Sequence changes in a three-helix minibinder against a DUF4326 domain-containing protein from Cyanophyceae

The site considered here poses a mixed chemical problem. A short stretch of strand offers both greasy side chains and polar backbone groups, an aromatic residue and a valine sit at the start of the neighbouring helix, and the surrounding loops carry positive charge. A binder must therefore bury hydrophobic surface without leaving the polar groups beside it unsatisfied. The target was a DUF4326 domain-containing protein from Cyanophyceae, and the binder was a 74-residue helical minibinder. Structures and binding outcomes alike were computed, the latter from a structure prediction model's scoring of the interface; nothing was measured.

Target sequence: MMKVLNGYVSGFGQEVGIYIGRAGKGKAGSVLANPFHIGKDGNRSEVIAKYRVWLWKKMQEKDPQVLTELRRIHAEQANVICFCSPQPCHGDVVLKAAKWLAEQ

Starting binder sequence: SNNEDLGEEYAEVIATTVKALKRFVRANRKKSPATLRREGRRLARRMLREKGVATPALVAYMAGLADQTVEMLS

Backbone model:
């Protein structure tokens, strides 16, 4: 539980996990979707670092949709689903944030 | 390019290859996870070659999906 899954492998059923990617392919986007793009916003490592700062800011602002989703992920011990796995991605940041938030 | 671009650009071949990977793992559940990962990666590479799209980037992407498929189904 609490792994980053690639939607091509896992599918998207509620029992599978919580989708955290952008809108597209018939899916509504997540409030946790990465707003930064590899290329435009840097390489993979730089984009993940920007996402980490962005998510931390959302948590400090107590953004209600972001907090609700992070708490839901931890409460359900849910996997998160994206299309970037197996490469490092924003899903790794989401899982760490969800665990941290639950410890406060 | 990056993995997000690969997922969009090669969506059909990725989906087809994952279907084959799932079929392979399900048919061979008695093999060790290490054997399944090795043979699954080989299967994925072969399918990409057959489609003429076996670039290093897509091969690496599909190797990760093969490993995830084994982990999920074995």
């Amino acid at each position: 539980m609490m792994k980053v899954l690639n939607g091509y492998v896992s599918g998207f059923g509620q029992e599978v996990g919580i989708y955290i990617g952008r809108a597209g392919k018939g899916k509504a986007g997540s409030v946790l979707a990465n707003p930064f793009h590899i290329g435009k916003d840097g390489n993979r490592s730089e984009v993940i670092a920007k996402y980490r700062v962005w998510l931390w800011k959302k948590m400090q602002e107590k953004d209600p949709q972001v907090l609700t989703e992070l708490r839901r992920i931890h409460a359900e011990q849910a996997n998160v689903i994206c299309f970037c796995s197996p490469q490092p991605c924003h899903g790794d940041v989401v899982l760490k944030a969800a665990k941290w938030l639950a410890e406060q | 390019s990056n993995n997000e671009d690969l997922g969009e650009e090669y969506a059909e071949v990725i989906a087809t290859t994952v279907k084959a990977l799932k079929r392979f793992v399900r048919a061979n559940r008695k093999k060790s996870p290490a054997t399944l990962r090795r043979e699954g990666r080989r299967l994925a590479r072969r399918m990409l070659r057959e489609k003429g799209v076996a670039t290093p980037a897509l091969v690496a992407y599909m190797a990760g999906l093969a490993d995830q498929t084994v982990e999920m189904l074995s």

In the starting model, helices 1 and 3 of the binder faced the target. From helix 1, binder Ile14 and Val18 packed on target Tyr8, Val18 also reached target Val9, and binder Glu4 formed a salt bridge with target Arg22. From helix 3, binder Leu65 packed on target Asn6 and Val9, while binder Tyr61 and Gln68 hydrogen-bonded to the strand and the loop near target Phe83 to Ser85. Each mutant below was compared with the parent sequence, meaning the best design up to that point.

Engineered together into the starting design, the Tyr61Thr and Leu65Tyr replacements were predicted to loosen binding to the target severely. Both positions lie on helix 3. Tyr61 had hydrogen-bonded to target Asn6 and to the backbone of target Phe83, and Leu65 had packed on target Asn6 and Val9. The model gave no reliable placement for the mutant, so its new contacts cannot be described. Threonine is much smaller than tyrosine and may not have spanned the same distance, but the two effects were not separated. The parent sequence was unchanged.

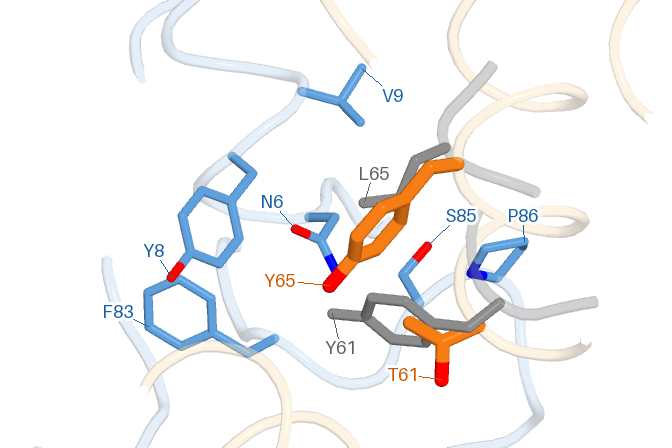
Close-up of Tyr61Thr and Leu65Tyr, with the old side chains in gray, the new ones in orange and target residues Asn6, Tyr8, Val9, Phe83, Ser85 and Pro86 in blue. Dashes in these pictures mark polar contacts in a single prediction; a bond that most other predictions lack is treated as absent in the text.

With Asp5Glu taken on by the binder, its engagement with the target was predicted to be enhanced. Position 5 is on helix 1, and neither the old aspartate nor the new glutamate made a steady contact with the target. The replacement kept the negative charge and lengthened the side chain, but the contacts do not explain the gain. Glu5 was carried forward into the parent sequence.

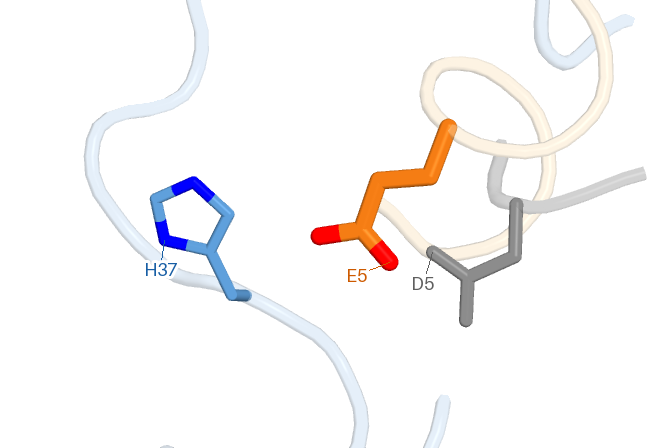
Close-up of Asp5Glu, with target residue His37 drawn.

The Gly7Ser mutant was set against this parent sequence, and its predicted binding was indistinguishable. On helix 1, the backbone of Gly7 had hydrogen-bonded to target Tyr8 and Lys25. The backbone of Ser7 kept the bond to Tyr8 but not the one to Lys25, while its side chain packed on target Phe83. Binder Val18 also gained packing on target Val9. These small gains may have offset the lost hydrogen bond. Gly7 was retained.

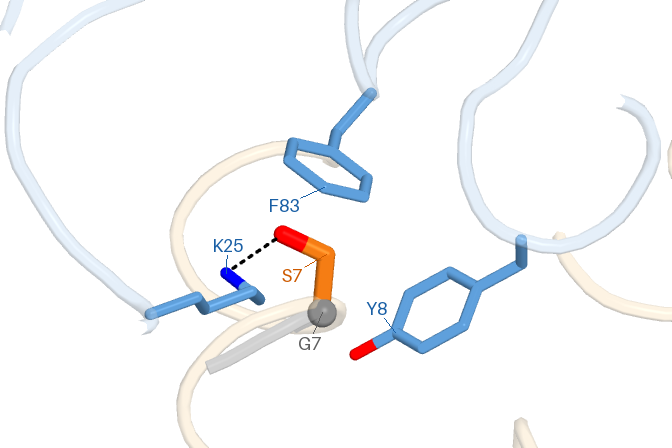
Close-up of Gly7Ser, with target residues Tyr8, Lys25 and Phe83 drawn.

Engineered together into the parent sequence, Glu4Pro and Ala11Leu were predicted to loosen binding to the target. Both lie on helix 1. Glu4 had formed a salt bridge with target Arg22, whereas Pro4 only grazed target Ile38. Leu11 packed on target Tyr8 and Lys25, which Ala11 had hardly reached. Nearby, binder Asn3 lost its hydrogen bond to the backbone of target Cys84, and the backbone of Gly7 lost its bond to Tyr8. Proline cannot carry the charge that paired with Arg22, a likely part of the cost, though the share due to Leu11 is unknown. Neither replacement was kept.

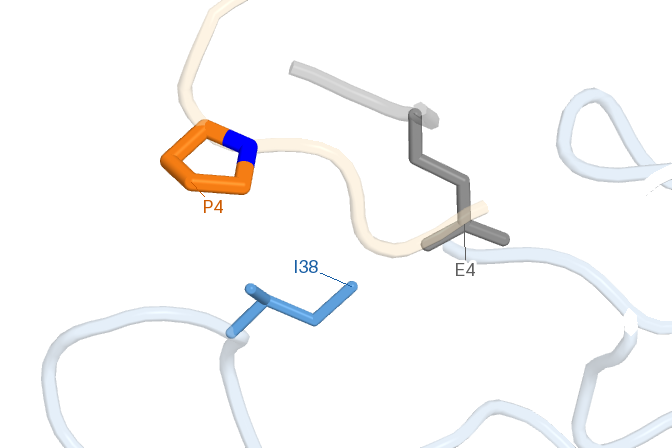
Close-up of Glu4Pro, with the old binder laid onto the new pose and target residue Ile38 drawn.

With Gln68Phe taken on by the binder, its engagement with the target was predicted to be badly impaired. In the parent sequence, this helix 3 glutamine hydrogen-bonded to the backbone of target Asn6 and to target Ser85, and packed on target Val9. The mutant's pose was too uncertain for its contacts to be read. Phenylalanine has no side-chain group able to replace those hydrogen bonds and is bulkier, so either property may have contributed. Gln68 stayed in place.

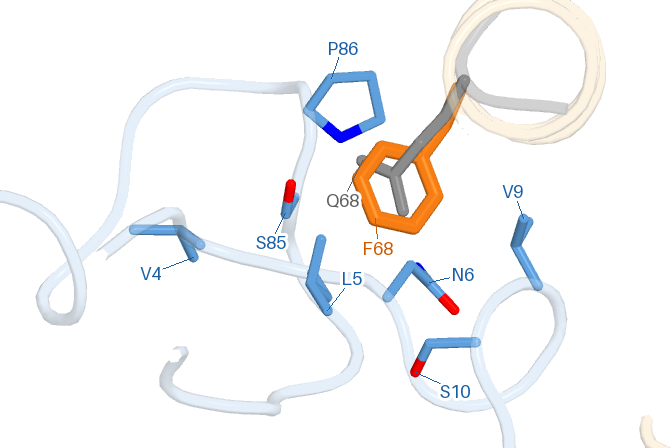
Close-up of Gln68Phe, with the variant laid onto the earlier design's pose and target residues Val4, Leu5, Asn6, Val9, Ser10, Ser85 and Pro86 drawn.

The mutant combining Ile14Met, Ala15Phe and Tyr61Asn was set against the parent sequence, and its predicted binding was far inferior. On helix 1, Ile14 had packed on target Tyr8 and Ala15 had lightly touched the same residue; on helix 3, Tyr61 had bonded to target Asn6 and the backbone of Phe83. No dependable arrangement emerged for the mutant. Asparagine is polar but shorter than tyrosine and lacks its ring, which may have mattered, yet three simultaneous changes leave the cause open. The parent sequence stood.

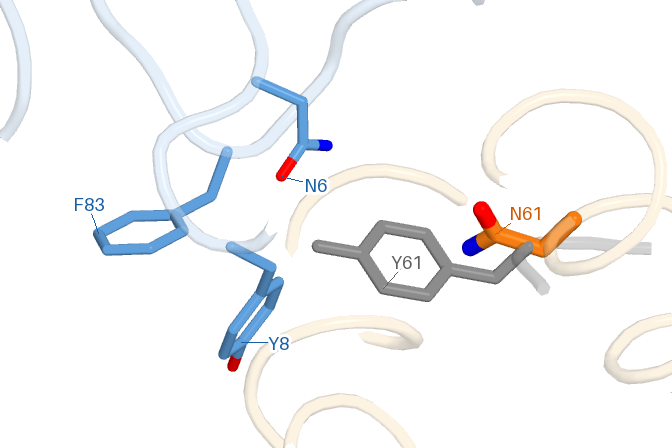
Close-up of Tyr61Asn, with target residues Asn6, Tyr8 and Phe83 drawn.

Engineered together into the parent sequence, Ile14Leu and Tyr61Val were predicted to loosen binding to the target severely. The same two contact points were involved: Ile14 against target Tyr8, and Tyr61 with its hydrogen bonds to target Asn6 and the backbone of Phe83. Again the model could not place the mutant with confidence. Valine cannot form side-chain hydrogen bonds, a plausible source of loss, although Ile14Leu was not tested separately. Both original residues were retained.

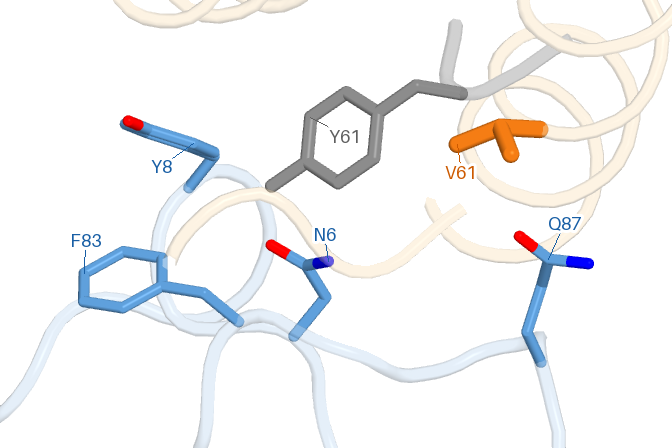
Close-up of Tyr61Val, with target residues Asn6, Tyr8, Phe83 and Gln87 drawn.

With Ser1Asn, Ala11Asn and Thr69Ser taken on together, the binder's engagement with the target was predicted to be badly impaired. Ser1, in the leading loop, had packed on target Ile38; Asn1 instead made only glancing contacts across a wider patch that included target Arg22, Arg44 and His90. On helix 1, Asn11 gained a hydrogen bond to target Tyr8. On helix 3, position 69 touched target Val9 only lightly before and after. The whole binder shifted on the target, so the loss cannot be traced to one replacement. None was adopted.

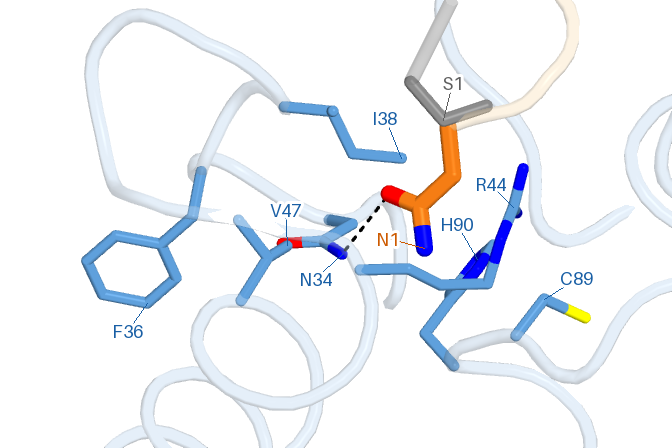
Close-up of Ser1Asn, with target residues Asn34, Phe36, Ile38, Arg44, Val47, Cys89 and His90 drawn.

The Val18Leu and Met72Phe double mutant was set against the parent sequence, and its predicted binding was indistinguishable. On helix 1, Leu18 packed on target Tyr8 as Val18 had. On helix 3, Phe72 kept the packing of Met72 on target Val9 and Ser10 and added target Leu5. Binder Lys22 also gained a hydrogen bond to the backbone of Tyr8. Both replacements preserved hydrophobic character, which may explain why little changed. The parent sequence kept Val18 and Met72.

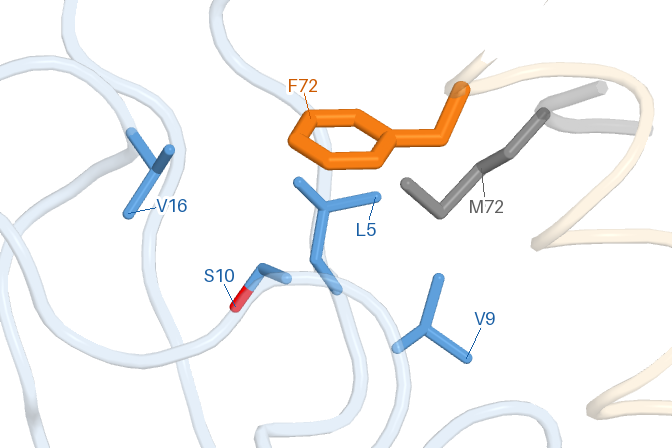
Close-up of Met72Phe, with target residues Leu5, Val9, Ser10 and Val16 drawn.

Engineered together into the parent sequence, Gly64Thr, Leu65Met and Glu71Met were predicted to loosen binding to the target severely. All three are on helix 3. Gly64 had brushed target Pro86, Leu65 had packed on target Asn6, Tyr8 and Val9, and Glu71 had lain close to target Lys3 without firm contact. The mutant's placement was not trustworthy. Glu71Met removed a negative charge near a lysine, but whether that, the bulkier residue at 64 or the change at 65 did the damage is unresolved. All three were rejected.

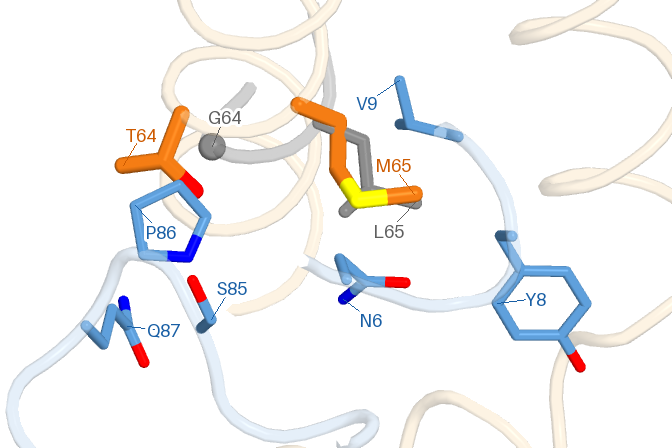
Close-up of Gly64Thr and Leu65Met, with target residues Asn6, Tyr8, Val9, Ser85, Pro86 and Gln87 drawn.

With Asn2Leu and Ala11Phe taken on together, the binder's engagement with the target was predicted to be badly impaired. Asn2, in the leading loop, had packed on target Ile38, but Leu2 made no lasting contact. On helix 1, Phe11 packed on target Tyr8 and Lys25, where Ala11 had made only slight contact. More packing at position 11 thus accompanied a poorer prediction, and the contacts do not account for the size of the loss. The parent sequence was unchanged.

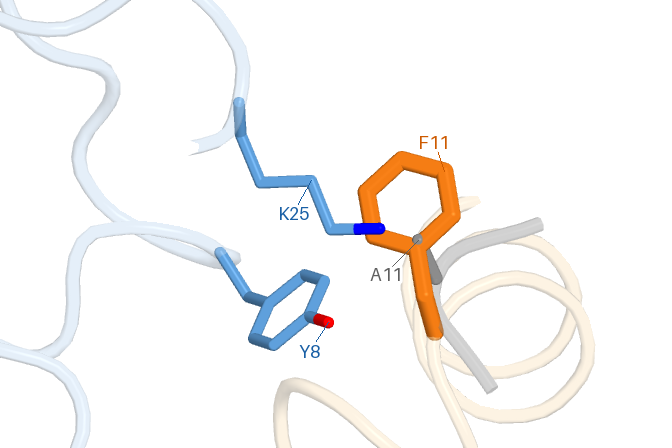
Close-up of Ala11Phe, with target residues Tyr8 and Lys25 drawn.

The Ala11Trp mutant was set against the parent sequence, and its predicted binding was far inferior. Trp11 packed on target Lys25, and binder Val18 gained packing on target Val9, yet neither contact rescued the prediction. With no other replacement present, the loss belongs to this one. The bulk of tryptophan may be poorly accommodated between the helix and the target, although the contacts do not show this directly. Ala11 was retained.

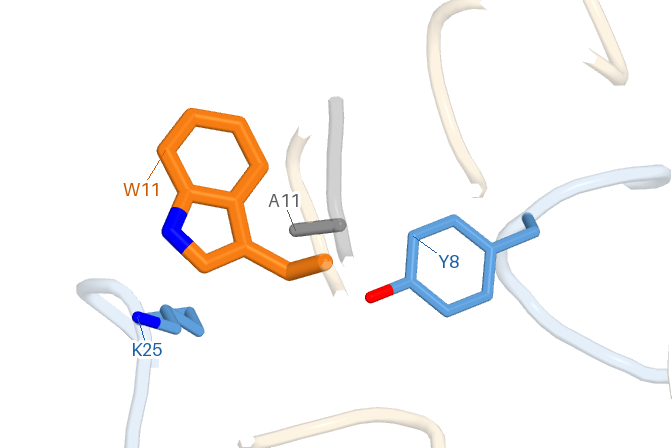
Close-up of Ala11Trp, with target residues Tyr8 and Lys25 drawn.

Engineered into the parent sequence, Gln68Glu was predicted to loosen binding to the target. Glu68 still packed on target Val9 and hydrogen-bonded to target Ser85, but the bond from Gln68 to the backbone of target Asn6 was gone. Glutamate is close to glutamine in size but carries a negative charge, so the lost bond, the added charge or both may underlie the weaker prediction. Gln68 was kept.

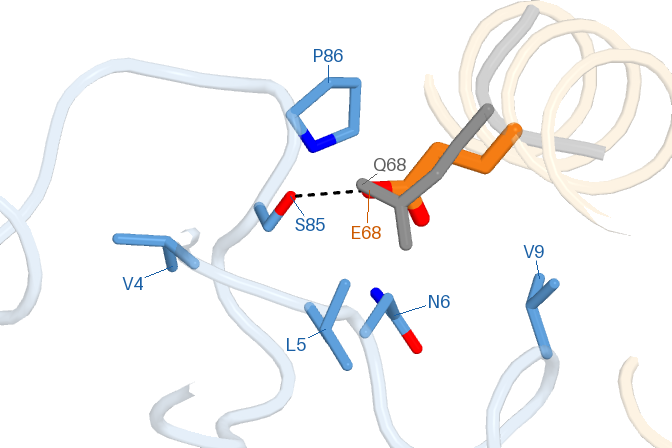
Close-up of Gln68Glu, with target residues Val4, Leu5, Asn6, Val9, Ser85 and Pro86 drawn.

With Ala11Asp and Gln68Val taken on together, the binder's engagement with the target was predicted to be enhanced. On helix 1, Asp11 hydrogen-bonded to target Tyr8 and packed against it, contacts that Ala11 had lacked. On helix 3, Val68 gave up both hydrogen bonds of Gln68 but packed on target Val9 and Pro86. The polar gain at position 11 may have outweighed the polar loss at 68, though the pair was not split. Both replacements entered the parent sequence.

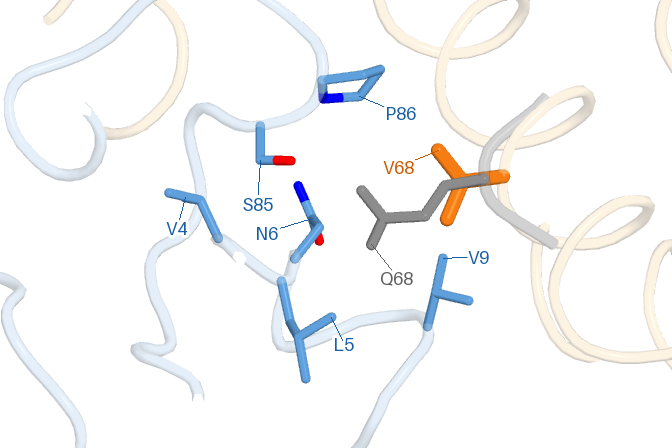
Close-up of Gln68Val, with target residues Val4, Leu5, Asn6, Val9, Ser85 and Pro86 drawn.

The mutant combining Gly7Ser, Val68Gln and Met72Leu was set against this new parent sequence, and its predicted binding was superior. On helix 1, the backbone of Ser7 hydrogen-bonded to target Tyr8 and Lys25, and its side chain added a hydrogen bond to Lys25 and packing on Phe83. On helix 3, Gln68 restored the bonds to the backbone of target Asn6 and to Ser85, while Leu72 packed on target Leu5 as well as Val9. The added polar contacts are a reasonable explanation, but no single replacement can claim the gain. All three were carried forward.

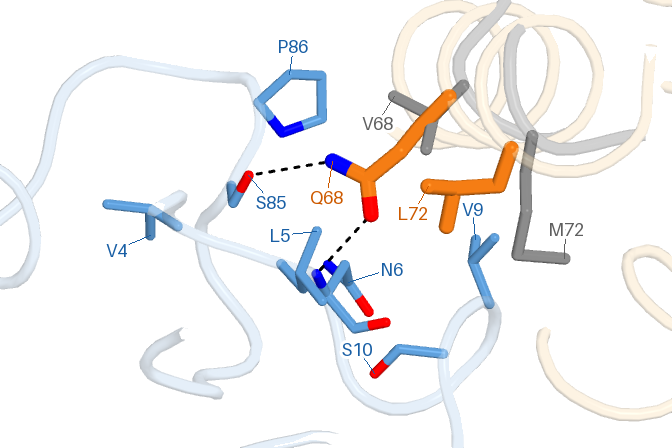
Close-up of Val68Gln and Met72Leu, with target residues Val4, Leu5, Asn6, Val9, Ser10, Ser85 and Pro86 drawn.

Engineered together into the parent sequence, Asn2Leu, Asn3Tyr and Thr69Tyr were predicted to loosen binding to the target severely. Leu2 merely skimmed target Ile38, much as Asn2 had. Asn3, at the start of helix 1, had hydrogen-bonded to the backbone of target Cys84 and to Gln87; Tyr3 packed on both residues but made neither bond. Tyr69, on helix 3, gained packing on target Val9, while binder Val18 lost its own. The missing hydrogen bonds at position 3 may have contributed, but the three changes were not separated. None was retained.

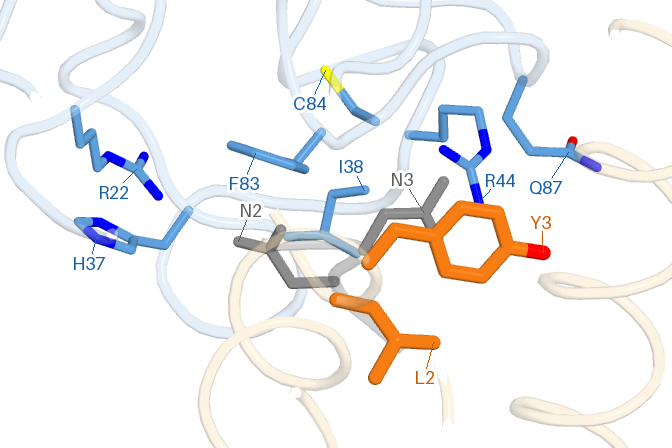
Close-up of Asn2Leu and Asn3Tyr, with target residues Arg22, His37, Ile38, Arg44, Phe83, Cys84 and Gln87 drawn.

With Ile14Val, Leu65Phe and Gln68Ala taken on together, the binder's engagement with the target was predicted to be badly impaired. Ile14 had packed on target Tyr8, Leu65 on target Asn6, Tyr8 and Val9, and Gln68 had bridged the Asn6 backbone and Ser85 by hydrogen bonds. No credible pose was obtained for the mutant. Alanine cannot make the side-chain hydrogen bonds of glutamine, which may explain part of the loss, but the other two changes confound it. The parent sequence was left as it stood.

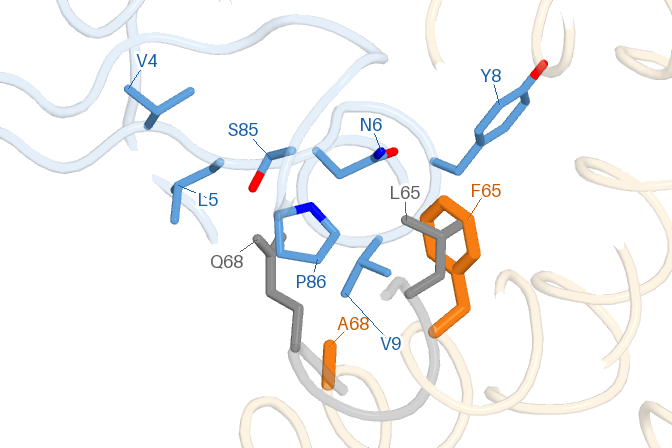
Close-up of Leu65Phe and Gln68Ala, with target residues Val4, Leu5, Asn6, Tyr8, Val9, Ser85 and Pro86 drawn.

The best design overall was therefore the parent sequence carrying Asp5Glu, Gly7Ser, Ala11Asp and Met72Leu relative to the start. Its predicted binding was far better than that of the starting design, and its modelled interface was confident.

Final binder sequence: SNNEELSEEYDEVIATTVKALKRFVRANRKKSPATLRREGRRLARRMLREKGVATPALVAYMAGLADQTVELLS

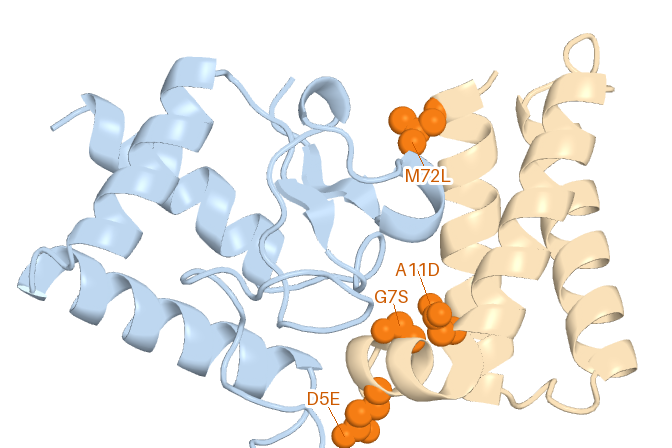
The whole final complex, with the target in pale blue, the binder in pale orange and the side chains that differ from the start as orange spheres.

Taken together, the predictions favor a binder that sets a few hydrophobic side chains among well-placed polar ones. On helix 3, they favor leucine at position 65 against target Asn6, Tyr8 and Val9, and tyrosine at 61 for its hydrogen bonds to target Asn6 and the Phe83 backbone. Every replacement at these two positions accompanied a large predicted loss, but always alongside other changes. Glutamine suits position 68, where it reaches the Asn6 backbone and Ser85: phenylalanine and glutamate each did worse alone. Valine there was tolerated within an improved pair, so glutamine is favored rather than strictly required. Position 72 needs a hydrophobic side chain, and leucine, methionine and phenylalanine all proved compatible with good predictions.

On helix 1, isoleucine at 14 and valine at 18 supply packing on target Tyr8. Substitutes at 14 appeared only in failed combinations, whereas leucine at 18 was tolerated. At position 11, aspartate bonded to Tyr8 in an improved pair, while tryptophan alone was strongly unfavorable; large hydrophobic residues are best avoided there. Serine at 7 was neutral alone but part of a later gain. Asparagine at 3 and glutamate at 4 offer hydrogen bonds near target Cys84 and a charge partner for Arg22, and their replacements coincided with losses in mixed mutants. Glutamate at 5 was favored for reasons the contacts do not reveal. The broader caution is that extra packing did not reliably improve the predictions, particularly when a bulky side chain was introduced or an existing hydrogen bond was lost.